# Nanobody design against a DUF4279 domain protein

A helix-borne glutamine, able to both donate and accept hydrogen bonds, stands out among the greasy side chains at this site on a DUF4279 domain-containing protein from Xanthomonadales. The structures here are models, and every outcome reflects a computed assessment of the interface, not a measured affinity.

Target sequence: MTAVMKRKVVSLTFRGFEIDPCQVEALLGVSASSVGRRGSPVKPGVETVLLRSFAKFAIELDAGCRLDEVVPSLLNRLGGVEKISQVRDAVSPEFFELDITWPVKWSDEQEGGFFPTHVIADLFHLKCALSFGFV

Starting nanobody: QVQLVESGGGLVQPRGSLRLSCAASGFTFSIKIMSWYRQAPGKEREMVSTILIKAPISNYSDSVKGRFTISRDNAKNTVYLHMNSLKPEDTAVYYCNAFTKKGGPWGQGTQVTVSS

The predicted pose of the binder on its target:
């Protein structure tokens, strides 16, 4: 049983809103990577239910992709900062997060990245929390 | 309180056109999003089109993209669904939904029937 190579994942998540997640997808014009509806099971077959609806828009990239390239790429795929901001305002999510999952556990590479100031400015205008996960 | 009245449904031949209207009244300033849904007999209600009230952003389900156009007249608090190139598969009850931050009302629906 060899370790499976993991890819970097950057995602933008709307969480805690009252419209159906398909309306978030429609407004952005992009299918979500995953959705969850409040009241549905957290996983198939479990008793625990979701307390909040969510729509997650993720991009998976090969190892070696730079953080400063991946985040703008995701934002552009979703229609750019202004469009995302207008959709966020209308959806009014309780939580709005950019999550970065970076697989480092079985890598021989030095891992690092940075956010250019324009990326930081974009996340600020989006009122977007930033979350990191190194796995 | 927001109330919605749909109108404009009816019987139409294939490849025909129809315009649905959804007039909103009451506290309409709170409306952020208006959407059209449809429900065919024996099927679940599905989203057809969605529009933001205060920004030029709208979109469509894949099944109607290119044939249907959503538009709004904010002065009349009305949203339209312009349906062209109608197919028998478009036969359904069409519902308007107005969404505020905490949810919002549905209309009672308007029947669209495309004869085969």
């Amino acid at each position: 049983m060899t370790a499976v190579m993991k890819r970097k994942v950057v995602s933008l998540t709307f969480r805690g809103f009252e419209i159906d997640p398909c309306q978030v997808e429609a407004l952005l014009g992009v299918s979500a990577s995953s959705v969850g509806r409040r009241g549905s099971p957290v996983k198939p077959g479990v008793e625990t239910v979701l307390l909040r609806s969510f729509a997650k828009f993720a991009i998976e990239l090969d190892a070696g992709c730079r953080l400063d390239e991946v985040v703008p790429s995701l934002l552009n795929r979703l229609g750019g900062v202004e469009k995302i901001s207008q959709v966020r305002d209308a959806v009014s999510p309780e939580f709005f997060e950019l999550d970065i999952t970076w697989p480092v556990k079985w890598s021989d590479e030095q891992e690092g990245g940075f956010f250019p100031t324009h990326v930081i400015a974009d996340l600020f205008h989006l009122k977007c929390a930033l979350s990191f996960g190194f796995v | 309180q927001v109330q919605l009245v749909e109108s404009g449904g009816g019987l139409v031949q294939p490849r025909g056109s129809l315009r649905l209207s959804c007039a909103a009244s009451g506290f309409t300033f709170s409306i952020k999003i208006m959407s059209w849904y449809r429900q065919a007999p024996g099927k679940e209600r599905e989203m057809v089109s969605t529009i933001l009230i205060k920004a030029p952003i709208s979109n469509y389900s894949d099944s109607v993209k290119g044939r249907f156009t959503i538009s709004r007249d904010n002065a009349k608090n009305t949203v339209y669904l312009h349906m062209n190139s109608l197919k028998p598969e478009d036969t359904a009850v069409y519902y308007c939904n107005a969404f505020t931050k905490k949810g919002g009302p549905w209309g009672q629906g308007t029947q669209v029937t495309v004869s085969s």

The target's Gln23 shares its helix with Ala26 and Leu27. Lys83, Gln86, Val87, Asp89, Ala90 and Val91 form a second helical stretch, while Glu18, Ile19, Asp20 and Ser92 lie in loops. All mutations are in the nanobody, numbered sequentially along its chain, and each trial is compared with the best design so far.

## Lys32Met, Thr50Ser and Ala55Thr

In CDR1, Lys32 rests on the target's Ala90 and hydrogen-bonds to Ser92. In CDR2, Thr50 touches the target's Leu27, and Ala55 its Gln86. Changing all three is predicted to weaken binding. The variant has no reliable pose, and no single mutation can be blamed.

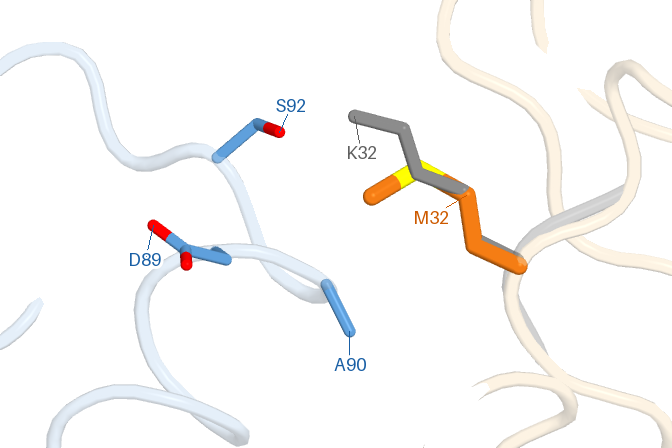
Lys32Met, overlaid on the earlier pose near Asp89, Ala90 and Ser92, with the old side chain gray, the new one orange and target residues blue. Throughout, dashed lines are the polar contacts of just the one model drawn; the text follows the consensus of the predictions, so the two can differ.

## Ser58Leu

Ser58, in CDR2, makes no lasting contact with the target. The leucine variant underperforms in silico. Its placement is uncertain, and the contacts offer no explanation.

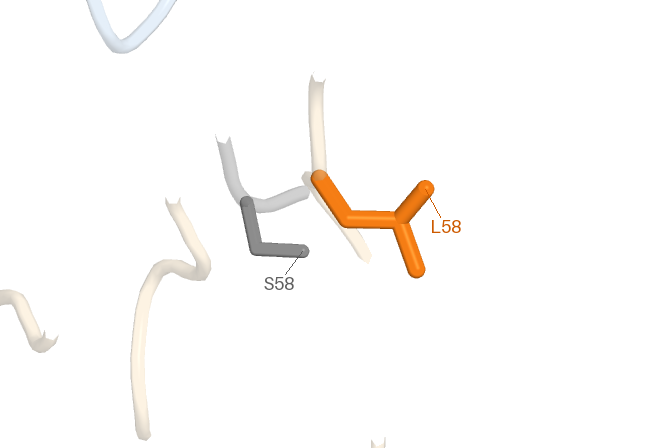
Ser58Leu, with no target residue near enough to draw.

## Phe99Tyr

Phe99, in CDR3, lies against the target's Glu18 and Ile19. Tyrosine is predicted to stabilize the complex and is carried forward. It keeps that packing, reaches Val91 and hydrogen-bonds to the backbones of Glu18 and Val91. The added hydroxyl probably anchors the ring, outweighing the loss of the nanobody's Lys32 bond to Ser92.

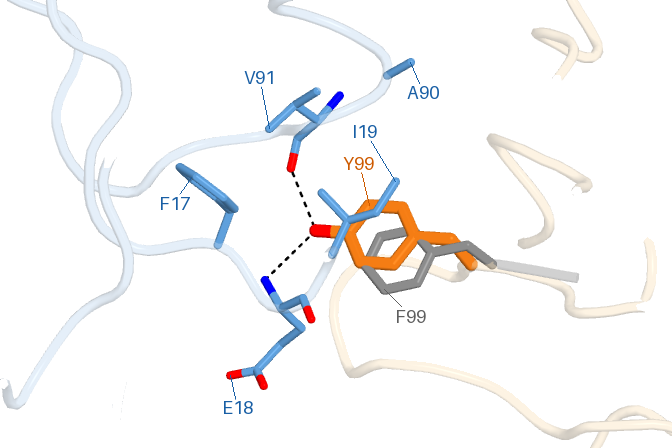
Phe99Tyr beside the target's Glu18, Ile19 and Val91.

## Leu52Asn

CDR2's Leu52 covers the target's Leu27, Gln86 and Ala90. With asparagine, the nanobody is expected to be a much weaker binder. No dependable pose emerges, but a polar amide is probably a poor match for this largely hydrophobic patch.

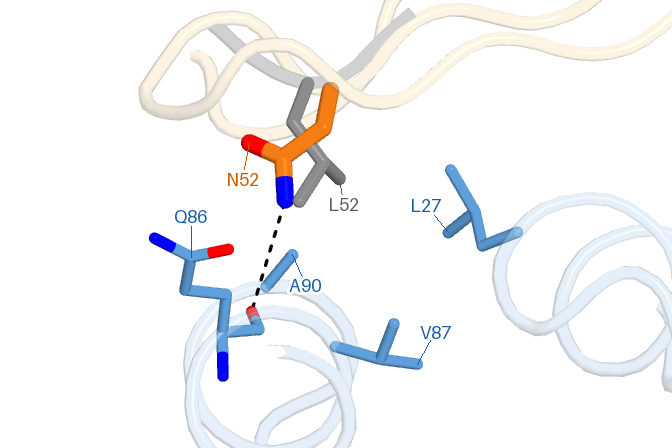
Leu52Asn with the target's Leu27, Gln86, Val87 and Ala90.

## Leu52Ile

The same leucine, over the target's Leu27, Gln86 and Ala90, now becomes its isomer. This is predicted to strengthen binding greatly, and Ile52 is kept. It retains Leu27 and Ala90 and exchanges Gln86 for the nonpolar Val87. Branching nearer the backbone seems to fit the hydrocarbon more snugly between the helices.

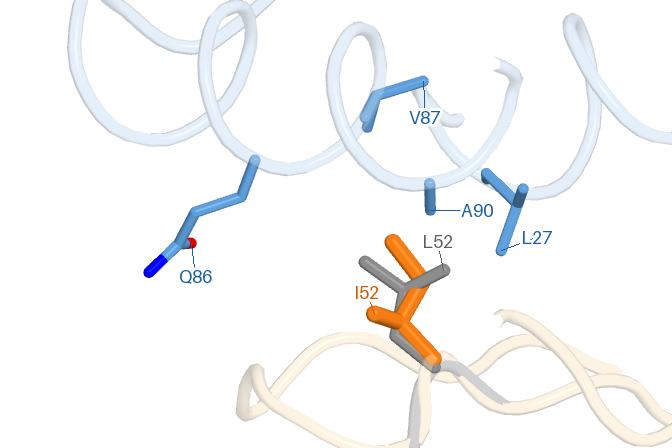
Leu52Ile among the target's Leu27, Gln86, Val87 and Ala90.

## Ile52Thr

Ile52 spans the target's Leu27, Val87 and Ala90. Threonine underperforms by a wide margin in silico, touching only Leu27. It branches like isoleucine but is smaller and polar, which suggests that the patch needs hydrophobic bulk as well as shape.

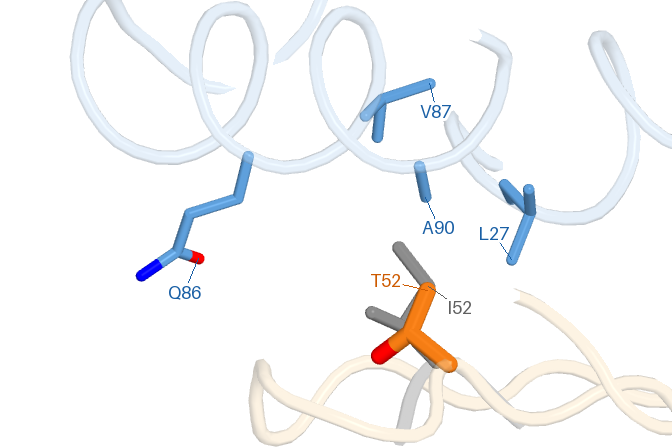
Ile52Thr facing the target's Leu27, Val87 and Ala90.

## Thr50Asn

In the best design so far, Thr50 hydrogen-bonds to the target's Gln23 and leans on Leu27. Asparagine is predicted to destabilize the complex. It has the same partners, so the contacts leave the result unexplained, though threonine's methyl group may suit Leu27 better than an amide does.

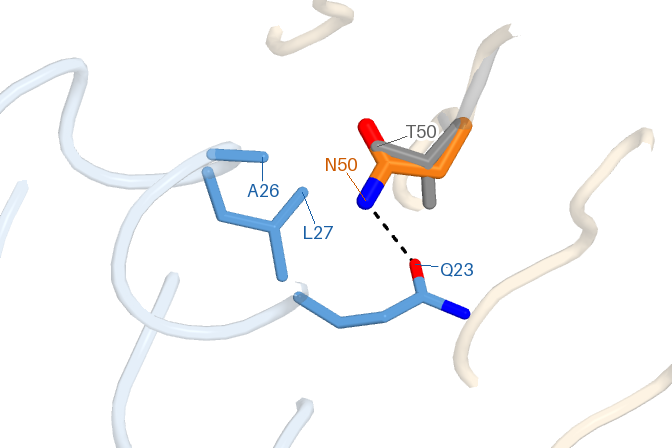
Thr50Asn near the target's Gln23, Ala26 and Leu27.

## Thr50Lys

A long, charged side chain replaces Thr50, the partner of the target's Gln23 and Leu27. Predicted binding weakens sharply. Lys50 bonds to and lies along Gln23 but leaves Leu27. The nanobody's Ile33 also loses Leu27, and its Ser35 no longer bonds to Gln23, so lysine probably crowds its neighbors.

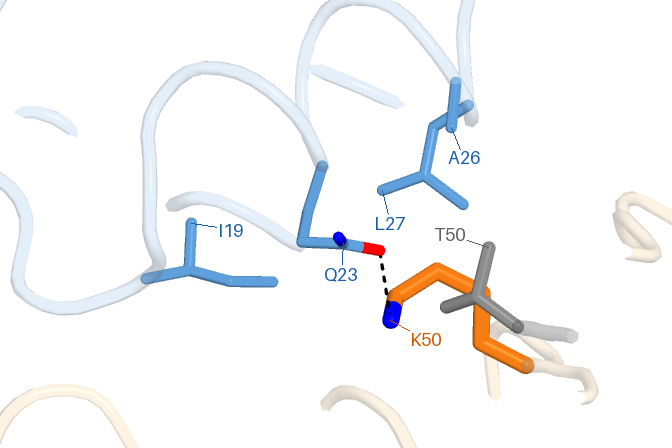
Thr50Lys with the target's Ile19, Gln23, Ala26 and Leu27.

## Lys101Leu

Lys101, in CDR3, rests against the target's Ser92. The leucine variant is expected to be a weaker binder. It still touches Ser92, so the contacts give no clear cause; this polar edge may simply suit lysine better.

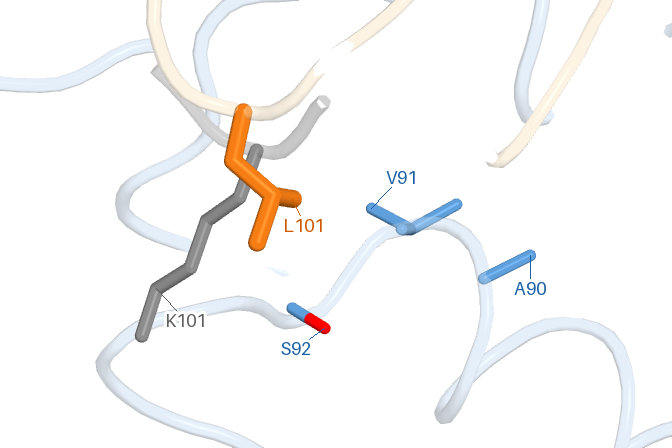
Lys101Leu near the target's Ala90, Val91 and Ser92.

## Ala55Tyr, Tyr99Gly and Gly103Ala

Ala55 touches the target's Gln86, Tyr99 engages its Glu18, Ile19 and Val91, and CDR3's Gly103 grazes Glu18. Together, the mutations are predicted to destabilize the complex.

Tyr55 keeps Gln86 and adds packing and a hydrogen bond with the target's Asp89, which also forms a salt bridge with the nanobody's Lys54. The nanobody's Lys32 regains Ser92 and its Ile33 reaches Val91. However, Gly99 only brushes Ile19, Ala103 has no stable partner, and Lys101 leaves Ser92. Losing the ring at 99 plausibly outweighs the gains, though this trial cannot separate the effects.

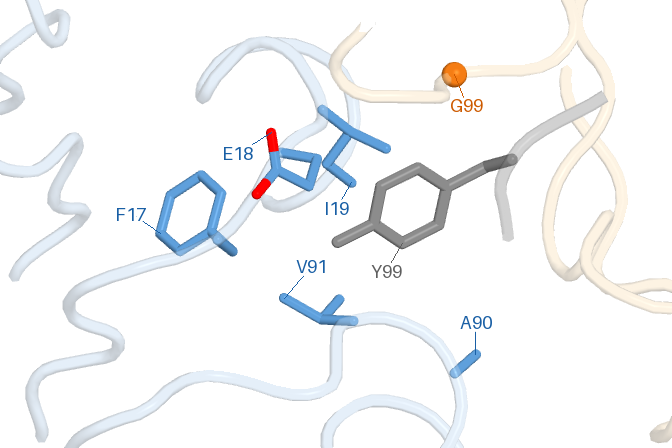
Tyr99Gly beside the target's Glu18, Ile19 and Val91.

## Ser35Arg

CDR1's Ser35 hydrogen-bonds to the target's Gln23. Arginine is predicted to weaken binding severely. It lies against Ile19 without the Gln23 bond, and the nanobody's Thr50 loses Leu27. There seems to be too little room for so long a side chain.

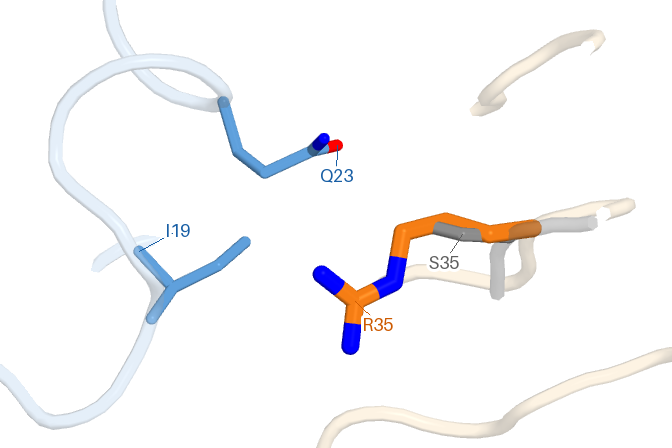
Ser35Arg with the target's Ile19 and Gln23.

## Gly104Tyr

Gly104, in CDR3, has no consistent target contact. The tyrosine variant outperforms in silico and becomes the best design so far. Tyr104 covers the target's Ile19 and hydrogen-bonds to Gln23, apparently using vacant space to serve a nonpolar and a polar neighbor at once.

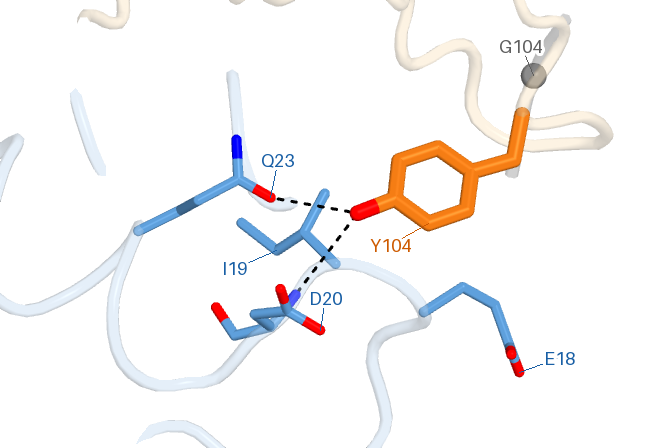
Gly104Tyr near the target's Glu18, Ile19, Asp20 and Gln23.

## Ser58Phe, Thr100Asn and Gly103Glu

Neither Ser58 in CDR2 nor Thr100 and Gly103 in CDR3 steadily touch the target. The combination is expected to be a stronger binder, and all three mutations are retained. The new side chains also stay off the target, but the nanobody's Ile33 gains Val91 and its Ile57 gains Val87. The benefit may come indirectly through loop shape, and it cannot be assigned to any one mutation.

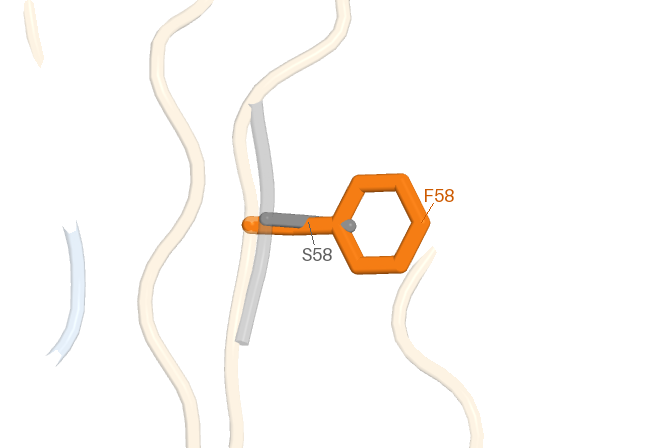
Ser58Phe, with no target residue within drawing range.

## Lys32Val

Lys32 now hydrogen-bonds to the backbone of the target's Asp89 and rests on Ala90. Valine leaves predicted binding essentially unchanged, so lysine stays. Val32 keeps Ala90, and the nanobody's Lys101 takes over the Asp89 bond, which may compensate. Meanwhile, the nanobody's Ile33 loses Leu27 and Val91, and its Ala55 loses Gln86.

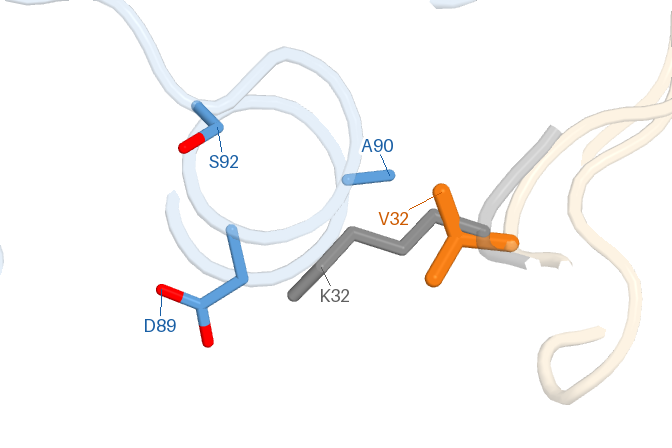
Lys32Val beside the target's Asp89, Ala90 and Ser92.

## Ser35Tyr

An aromatic ring replaces Ser35, which hydrogen-bonds to the target's Gln23. The predicted complex is strongly destabilized. Tyr35 presses on Gln23 without bonding to it. The nanobody's framework Tyr37 loses its Asp20 bond and Gln23 packing, and its Ile33 loses Val91. Although its Thr50 reaches Ala26 and its Asn59 bonds to the Leu27 backbone, bulk at 35 again appears to disturb the fit.

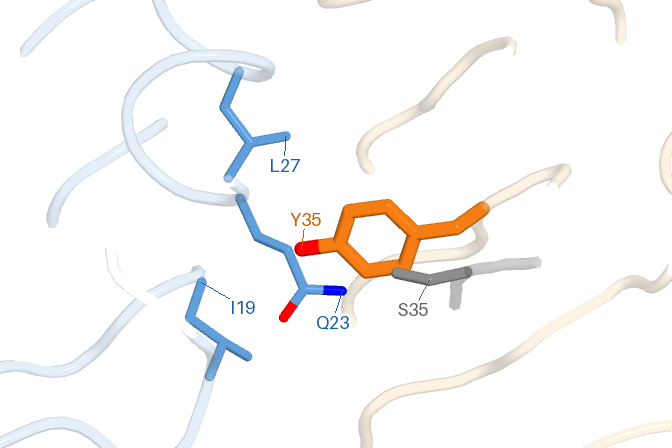
Ser35Tyr with the target's Ile19, Gln23 and Leu27.

## Ile52Leu, Ala55Leu and Tyr104Phe

Ile52 contacts the target's Leu27, Val87 and Ala90, and Ala55 its Gln86. Tyr104 covers the target's Glu18 and Ile19 and bonds to Gln23. The triple mutant underperforms in silico. Leu52 misses Val87, Leu55 still touches only Gln86, and Phe104 keeps its packing but has no hydroxyl for Gln23. The nanobody's Ile33 also shifts from Leu27 to Ile19. The earlier isolated comparison at 52 makes leucine a likely contributor, but the others may matter too.

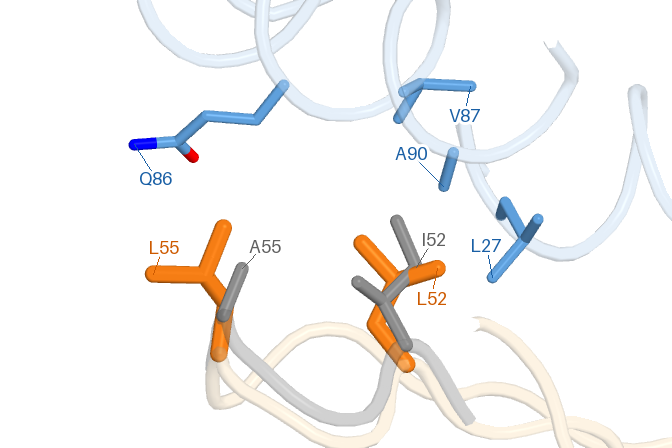
Ile52Leu and Ala55Leu near the target's Leu27, Gln86, Val87 and Ala90.

## The resulting design

The best design overall carries Leu52Ile, Ser58Phe, Phe99Tyr, Thr100Asn, Gly103Glu and Gly104Tyr. It is expected to be a much stronger binder than the starting nanobody, and its interface is modelled with confidence.

Final nanobody: QVQLVESGGGLVQPRGSLRLSCAASGFTFSIKIMSWYRQAPGKEREMVSTIIIKAPIFNYSDSVKGRFTISRDNAKNTVYLHMNSLKPEDTAVYYCNAYNKKEYPWGQGTQVTVSS

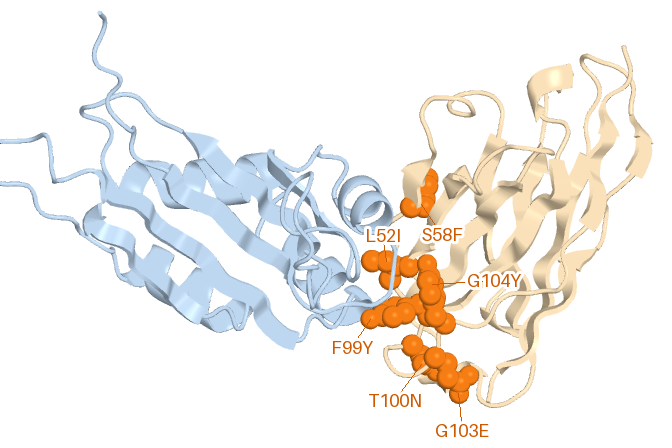
The final complex, with the target pale blue, the nanobody pale orange and side chains that differ from the start as orange spheres.

## What this target wants

The predictions favor hydrophobic cover over the target's Leu27, Val87, Ala90 and Val91. Isoleucine is the best residue tried at nanobody position 52, flanked by Ile33 and Ile57.

Around the target's Gln23, they favor a small hydrogen-bonding serine at nanobody position 35 and a compact threonine at 50, with framework Tyr37 and Met47 alongside. Tyrosines at 99 and 104 suit the target's Glu18 and Ile19, laying rings on the loop while bonding to the Val91 backbone and to Gln23, respectively.

At the nanobody's rim, position 32 tolerates valine, while 101 prefers lysine to leucine. The clearest predicted penalties, and so the things to avoid, are small polar residues at 52, lysine at 50 and bulky side chains at 35.